The starting design was a nanobody modelled against a bacterial YciI family protein. All structures and outcomes here reflect how a prediction model saw the interface, and none was measured in a lab.

Target: MRFLTMVKGSENAGQPPQSLMEAIGKLGEEATIAGVLVETGALGPSGLGARIRIGGGKLDVTDGAFGEGTELVGGYAVYEVESKEEALHWGRRFAQLHADHWPEWTGEVEIRQVVFRQ

Starting nanobody: QVQLQESGGGLVMTGGSLRLSCAVSGRTSSIQVYAWFRQAPGKEREFVSGMIVLNGNTYSADSVKDRFTISRDKTKNTVYLQMNSLKPEDTAVYYCAAAEYVSYFAGFSRLQFDYWGQGTQVTVSS

Predicted complex (target, then binder):
């Protein structure tokens, strides 16, 4: 089973602490060696992206920064695991590192199953 | 497609300083992360310091923070590691590394880096 895990937060939260990034690296290495971390990436700031809203048969294009007040996906991981419980195990560990090393940060880890995979 | 070559290693006294250089050549426009790793005898290769190209953010392992600084000269296409207040436990082969993709969920895991230099020896004597 494949799960898309996304970390969401404010673009204005600042730079993650050094100890957090070190701990994330160790967790990522463990997941890679276990064969469960199959793809991962970071997303750039919204200023390097675009948003296309669709409504009323029309498109509204925002080319660049998406504005304040929205938590944005900053990174993603695809886990290949045997169950939702296993996906939650990896996601919970990732989230806990933020609570331990960056307690002032607020964000969300969203875990979604990828379906209709070929 | 990307080549990395380290230089500037050598023997230095405890408390001394060195600056390592990493000459970067090839298709460098695709690189998103530069990092330094080190490997002491009998140990795993470990993260030392890294830089995200897009925003210039730098990160360092706790064991070297406040002592080591990664930097980049885009004009010379060179990545540096400034090492101050050196200790015997800093003795290692130092590797320059580069990645085409940034990963938040993998951090600076050595397994995420696509390109490696051949290493330069740093020896810190007491």
């Amino acid at each position: 089973m494949r799960f898309l895990t996304m970390v969401k937060g404010s673009e204005n939260a600042g730079q993650p602490p050094q100890s957090l990034m070190e701990a994330i690296g160790k967790l990522g290495e463990e997941a890679t060696i276990a064969g469960v971390l199959v793809e991962t990436g970071a997303l750039g700031p919204s200023g390097l992206g675009a948003r296309i809203r669709i409504g009323g048969g029309k498109l509204d294009v925002t080319d660049g920064a998406f504005g304040e007040g929205t938590e944005l996906v900053g990174g993603y991981a695809v886990y290949e695991v045997e169950s939702k419980e296993e996906a939650l195990h990896w996601g919970r560990r990732f989230a806990q590192l933020h609570a331990d090393h960056w307690p002032e940060w607020t964000g969300e880890v969203e875990i979604r199953q990828v379906v209709f995979r070929q | 497609q990307v080549q990395l070559q380290e230089s500037g290693g050598g023997l230095v006294m405890t408390g001394g300083s060195l600056r390592l250089s990493c000459a970067v050549s090839g298709r460098t426009s695709s690189i998103q992360v530069y990092a330094w790793f080190r490997q002491a005898p009998g140990k795993e290769r470990e993260f030392v310091s890294g830089m995200i190209v897009l925003n210039g953010n730098t990160y360092s392992a706790d064991s070297v923070k406040d002592r080591f600084t990664i930097s980049r000269d885009k004009t010379k296409n060179t990545v540096y590691l400034q090492m101050n207040s050196l200790k015997p436990e800093d003795t290692a082969v130092y590797y320059c590394a580069a990645a085409e993709y940034v990963s938040y969920f993998a951090g600076f895991s050595r397994l995420q880096f696509d390109y490696w230099g051949q290493g330069t020896q740093v020896t810190v004597s007491s």

Residues are numbered sequentially along each chain, not by an antibody scheme. In the binder's CDR3, Y104 and F105 sat between the target's helices and sheet, V102 and S103 ran along a target strand, and S109 to L111 lay against a helix. CDR2 and the adjoining framework met the target around Q15, Q18 and E22. This design was the first template, meaning the best design so far, from which variants were made and against which they were judged.

## Variant 1: Y59M/F105R

Y59M/F105R was predicted to impair binding severely. Binder Y59 had rested on target Q15, Q18 and M21, and F105 had filled a largely nonpolar pocket lined by target V7, A77 and F94. The variant could not be placed reliably. Burying arginine's charge there was plausibly costly, though the two effects could not be separated.

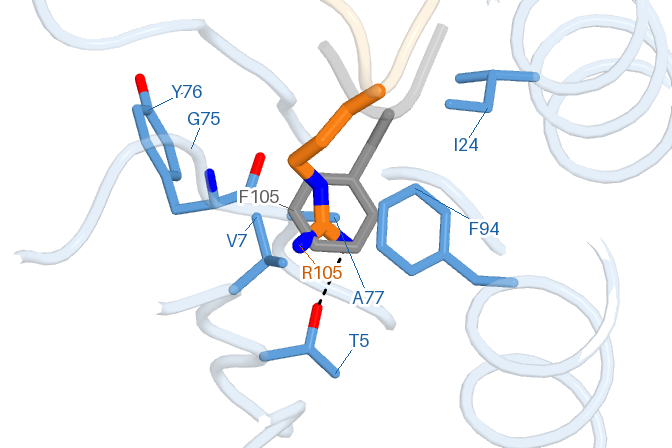
F105R near target V7, A77 and F94, with the old side chain gray, the new one orange and target residues blue. The close-ups each come from a single predicted structure, whose polar contacts are dashed; the description keeps to bonds found in a majority of the models.

## Variant 2: V102P/F105L

Computed binding fell sharply with V102P/F105L. Binder V102 had shared a backbone hydrogen bond with target A42. Proline lacks an amide hydrogen and restricts the backbone, so it may have broken that pairing, while leucine put less bulk in the pocket. No dependable pose emerged to check either idea.

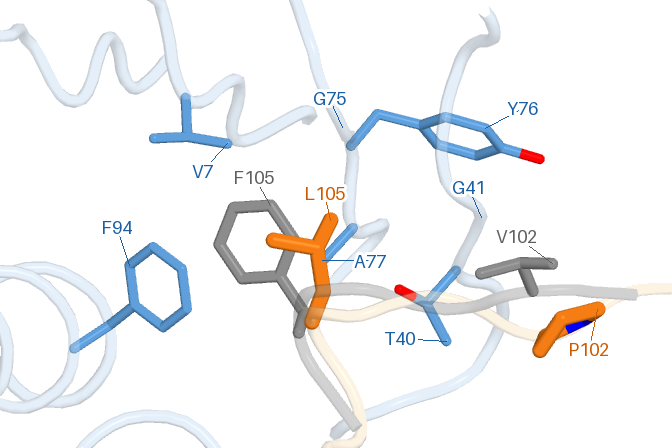
V102P/F105L overlaid on the template's pose, near target T40, G41, Y76 and F94.

## Variant 3: Y59F/Y104F

Y59F/Y104F made the nanobody far less likely to bind, by the model, and left its position uncertain. Each mutation removed only a hydroxyl. Binder Y104 had hydrogen-bonded to target H98 while nestling among V7, P16, M21, I24 and F94, so losing that bond was a reasonable suspect.

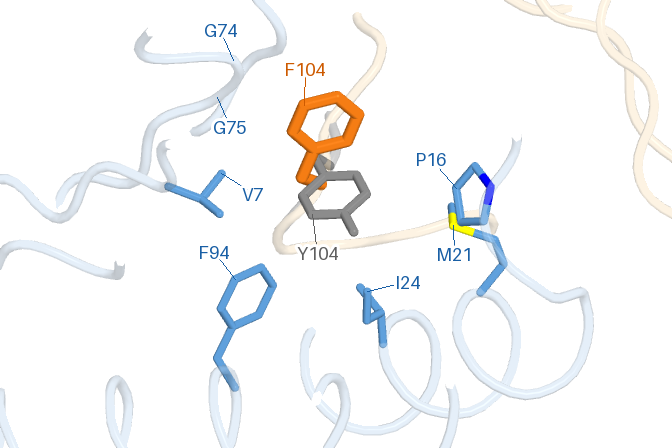
Y104F among target V7, P16, M21, I24 and F94.

## Variant 4: Y59N

Y59N alone was predicted to weaken binding. The model settled on no clear arrangement, but asparagine was probably too small to replace the broad ring that had covered target Q15, Q18 and M21.

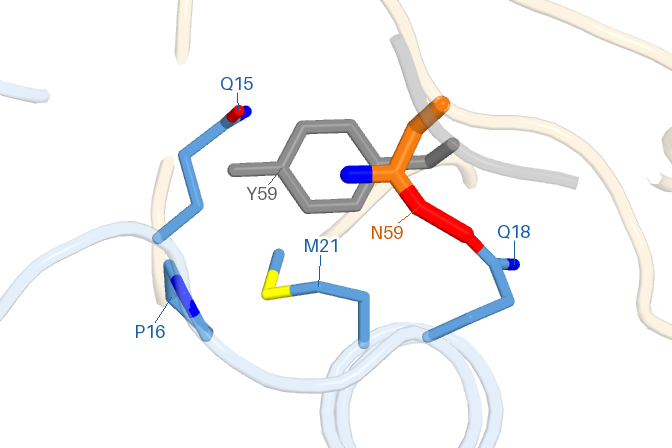
Y59N beside target Q15, P16, Q18 and M21.

## Variant 5: L54F

L54F left computed binding essentially unchanged and was not kept. Leucine at this CDR2 position had touched target L48, whereas phenylalanine leaned on target P45, apparently trading one nonpolar contact for another. Binder E44 also came near the similarly charged target E29.

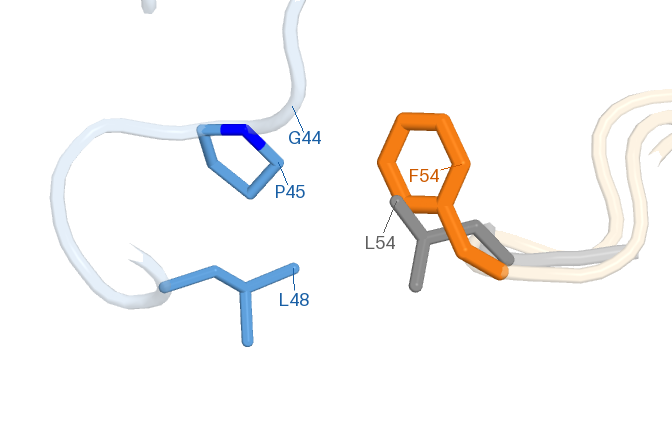
L54F beside target G44, P45 and L48.

## Variant 6: S103N/Q112T

With S103N/Q112T, computed binding went down. Binder S103 had hydrogen-bonded to target T40, while Q112 had only grazed target T32 and T40. The longer asparagine may have fitted poorly against the strand, but the new contacts were too uncertain to read.

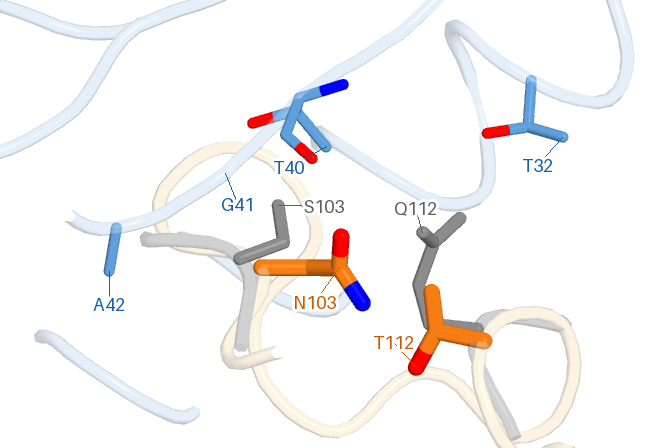
S103N/Q112T near target T32, T40, G41 and A42.

## Variant 7: V102A/L111I

V102A/L111I was predicted to weaken binding greatly, and gave no trustworthy pose. Binder V102 had lain against target A42, and L111 against target E29, T32 and I33. Alanine offers less surface and isoleucine branches closer to the backbone, so either could have loosened the fit.

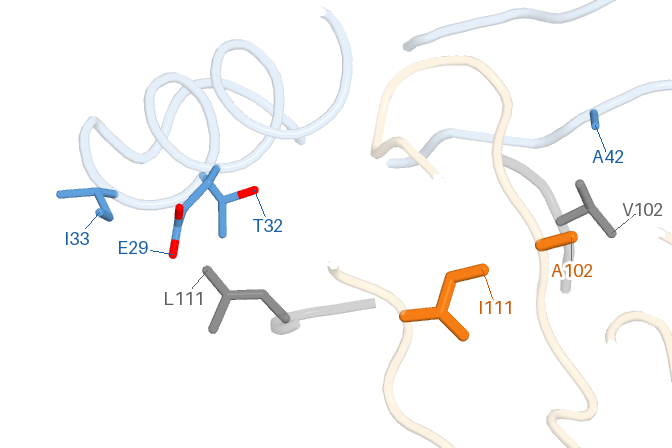
V102A/L111I near target E29, T32, I33 and A42.

## Variant 8: Y104L/F105I

By the model, Y104L/F105I was much less likely to bind. Both rings that had wedged between the target's helices and sheet became smaller aliphatic groups, neither able to hydrogen-bond to target H98. Hydrophobicity alone seemed insufficient, although no convincing complex was available to inspect.

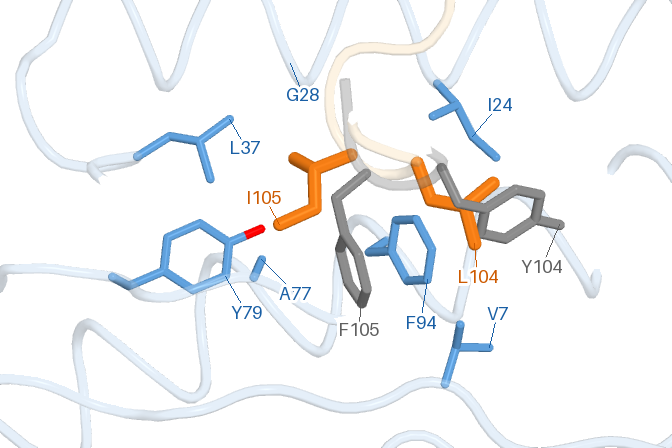
Y104L/F105I superimposed on the template's pose, near target V7, I24, A77 and F94.

## Variant 9: Y59K/R110P

Y59K/R110P sent computed binding steeply down, with no settled placement. It removed both the ring lying on target Q15, Q18 and M21 and the arginine that had formed a salt bridge with target E29. Proline may also have distorted CDR3.

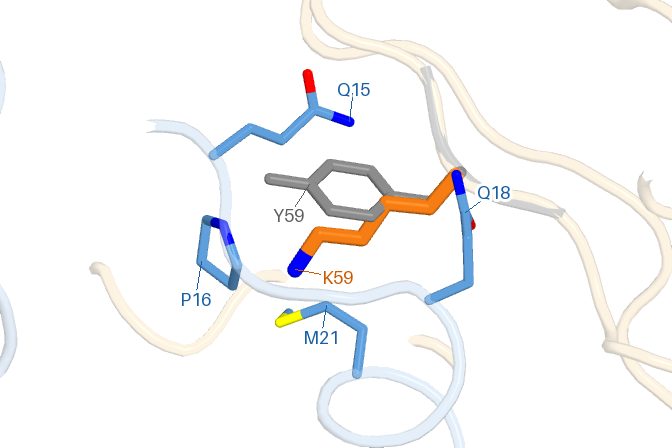
Y59K laid onto the template's pose, beside target Q15, Q18 and M21.

## Variant 10: F105V

On its own, F105V was predicted to impair binding heavily. Phenylalanine had spanned target T5 to V7, G75 to A77, and F94. Valine's contacts could not be assigned, but a short side chain branched at its beta carbon probably reached poorly into that pocket.

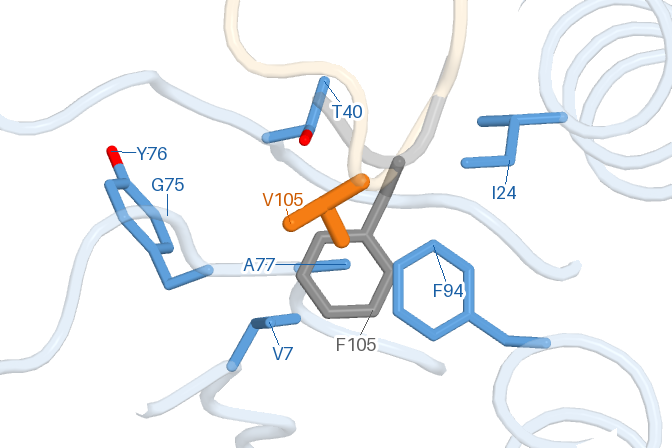
F105V facing target V7, G75, Y76, A77 and F94.

## Variant 11: F105Q/F108H

The model rated F105Q/F108H far less likely to bind and found no reliable fit. Binder F105 had occupied the pocket on the sheet, while F108 had brushed target M21 and G25. Both replacements were more polar, which may have cost hydrophobic burial at either site.

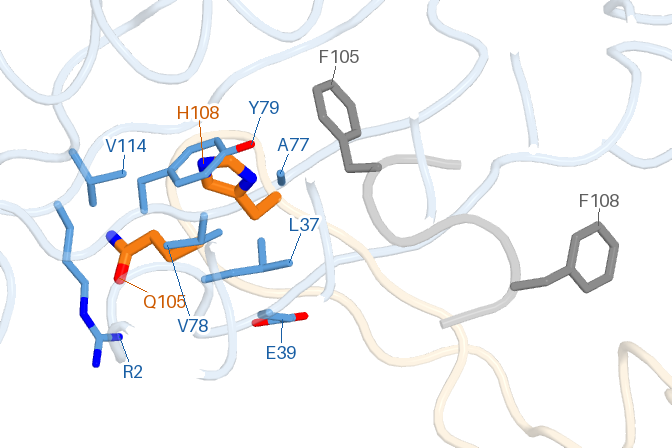
F105Q/F108H overlaid on the template's pose, with target L37, E39, A77 and Y79.

## Variant 12: G107N

G107N caused a large drop in computed binding. Binder G107 had only skimmed target M21, I24 and G25, and the variant's pose was unresolved, so contacts explained little. Perhaps there was no room for a side chain against that helix, or the loop needed glycine's backbone freedom.

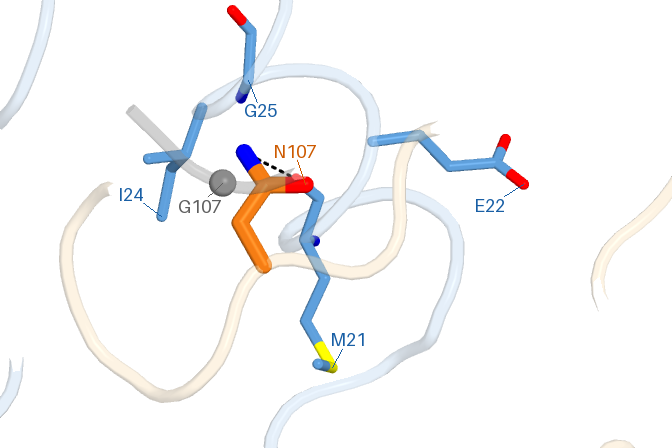
G107N beside target M21, E22, I24 and G25.

## Variant 13: Y104E/S109T

Y104E/S109T was predicted to weaken binding drastically. Glutamate put a charge where tyrosine had met mostly nonpolar target residues, and threonine added a methyl where serine had touched target E29. The charge looked the likelier cause, though there was no credible pose to confirm it.

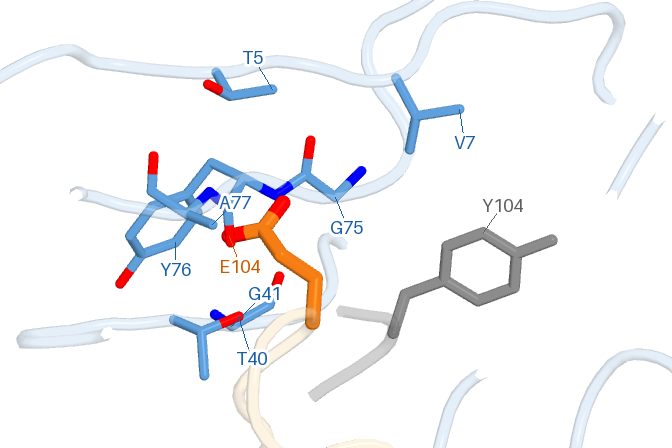
Y104E superimposed on the template's pose, with target T5, V7, T40 and Y76.

## Variant 14: L111F

L111F was predicted to improve binding greatly, and this variant became the template. Phenylalanine met the same target residues as leucine, E29, T32 and I33, but its broad face probably covered that helix more fully. Nearby, binder R110 gained a backbone hydrogen bond to target E29, while binder S109 lost its contact there.

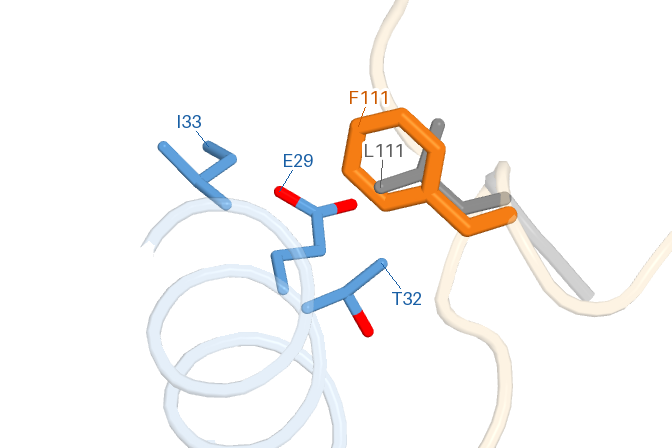
L111F against target E29, T32 and I33.

## Variant 15: A106G/Q112A

A106G/Q112A lowered computed binding relative to the new template. Glycine kept alanine's glancing contacts, and position 112 lost its light touch on target T40. Elsewhere, binder Y104 shifted from target P16 toward A42, G74 and G75, and the hydrogen bonds from binder S60 to target Q18 and binder S103 to target T40 disappeared. A more flexible CDR3 might explain this rearrangement.

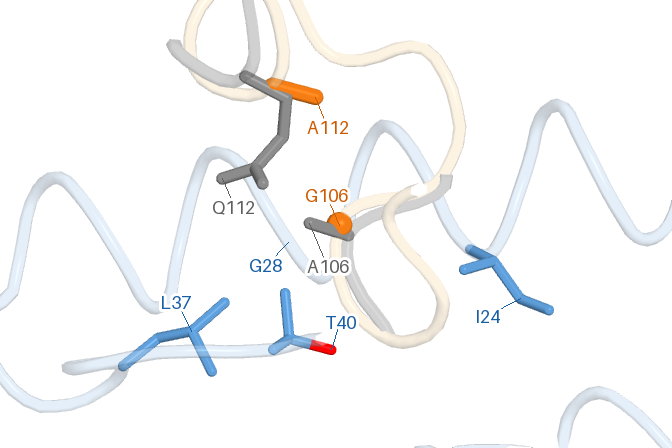
A106G/Q112A near target I24, G28, L37 and T40.

## Variant 16: Y59F/F111M

Y59F/F111M was much less likely to bind than the template, by the model. Both positions kept their target neighbours, but the backbone hydrogen bonds from binder S60 to target Q18 and binder R110 to target E29 were lost. Giving up the ring at 111 plausibly mattered, and the missing hydroxyl at 59 may have contributed.

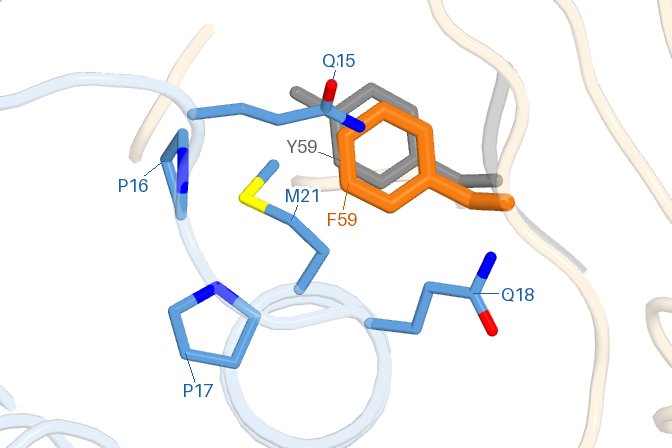
Y59F beside target Q15, P16, Q18 and M21.

## Variant 17: V102W/F105N

Computed binding went up with V102W/F105N, and both mutations joined F111 in the template. Binder W102 kept the backbone pairing with target A42 and also reached M21. Binder N105 lost contact with target T5 to V7 but hydrogen-bonded to the backbone of Y76, while binder S103 gained a bond to the backbone of target G41. These gains may have offset the lost phenyl ring, though neither mutation was tested alone.

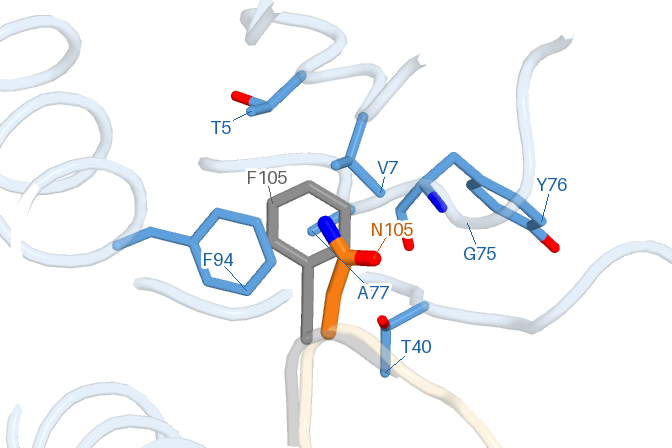
F105N near target T5, V7, Y76, A77 and F94.

## Variant 18: S103G/N105L

S103G/N105L was predicted to strengthen binding and was carried forward. Glycine gave up serine's hydrogen bonds to target T40 and G41. Leucine lost the bond to target Y76, but stayed against G75 to A77 and F94 and regained T5. Better nonpolar filling, perhaps helped by a more pliable backbone, may have outweighed the lost bonds. This also hinted that proline was the trouble in V102P/F105L, although the templates differed.

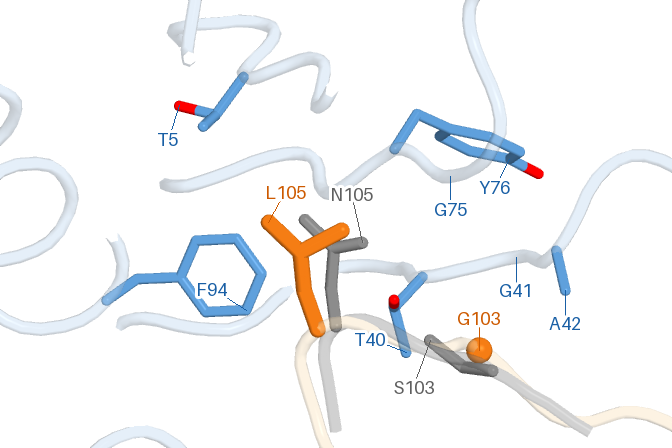
S103G/N105L near target T5, T40, G41, Y76 and F94.

## The resulting design

The best design overall carried V102W/S103G/F105L/L111F. By the model, it was far more likely to bind than the starting nanobody, and its interface was predicted with confidence.

Final nanobody: QVQLQESGGGLVMTGGSLRLSCAVSGRTSSIQVYAWFRQAPGKEREFVSGMIVLNGNTYSADSVKDRFTISRDKTKNTVYLQMNSLKPEDTAVYYCAAAEYWGYLAGFSRFQFDYWGQGTQVTVSS

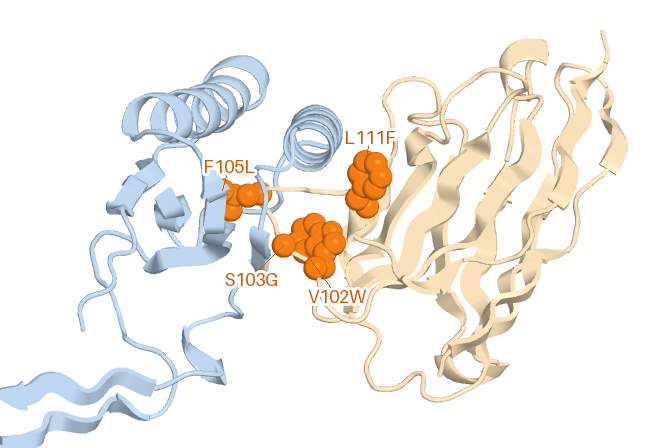
The whole final complex, with the target pale blue, the binder pale orange and side chains that differ from the start as orange spheres.

## What this target wants

The predictions favored a CDR3 anchored between the target's helices and sheet. Binder position 104 did best as tyrosine, combining nonpolar packing with a hydrogen bond to target H98, though it was never changed alone. Position 105 did not require a ring: phenylalanine, leucine and a hydrogen-bonding asparagine all fitted, the latter two alongside W102 and F111. At 102, tryptophan preserved the backbone pairing with target A42 while reaching M21.

The clearest single gain came from phenylalanine at binder 111, against target E29, T32 and I33. The favored designs also retained binder R110 for its salt bridge, Y59 against target Q15, Q18 and M21, and glycine at 107.

The predictions argued directly against valine at binder 105 and asparagine at 59 or 107. Less directly, paired mutations suggested avoiding charges at 104 and 105 and proline at 102 or 110.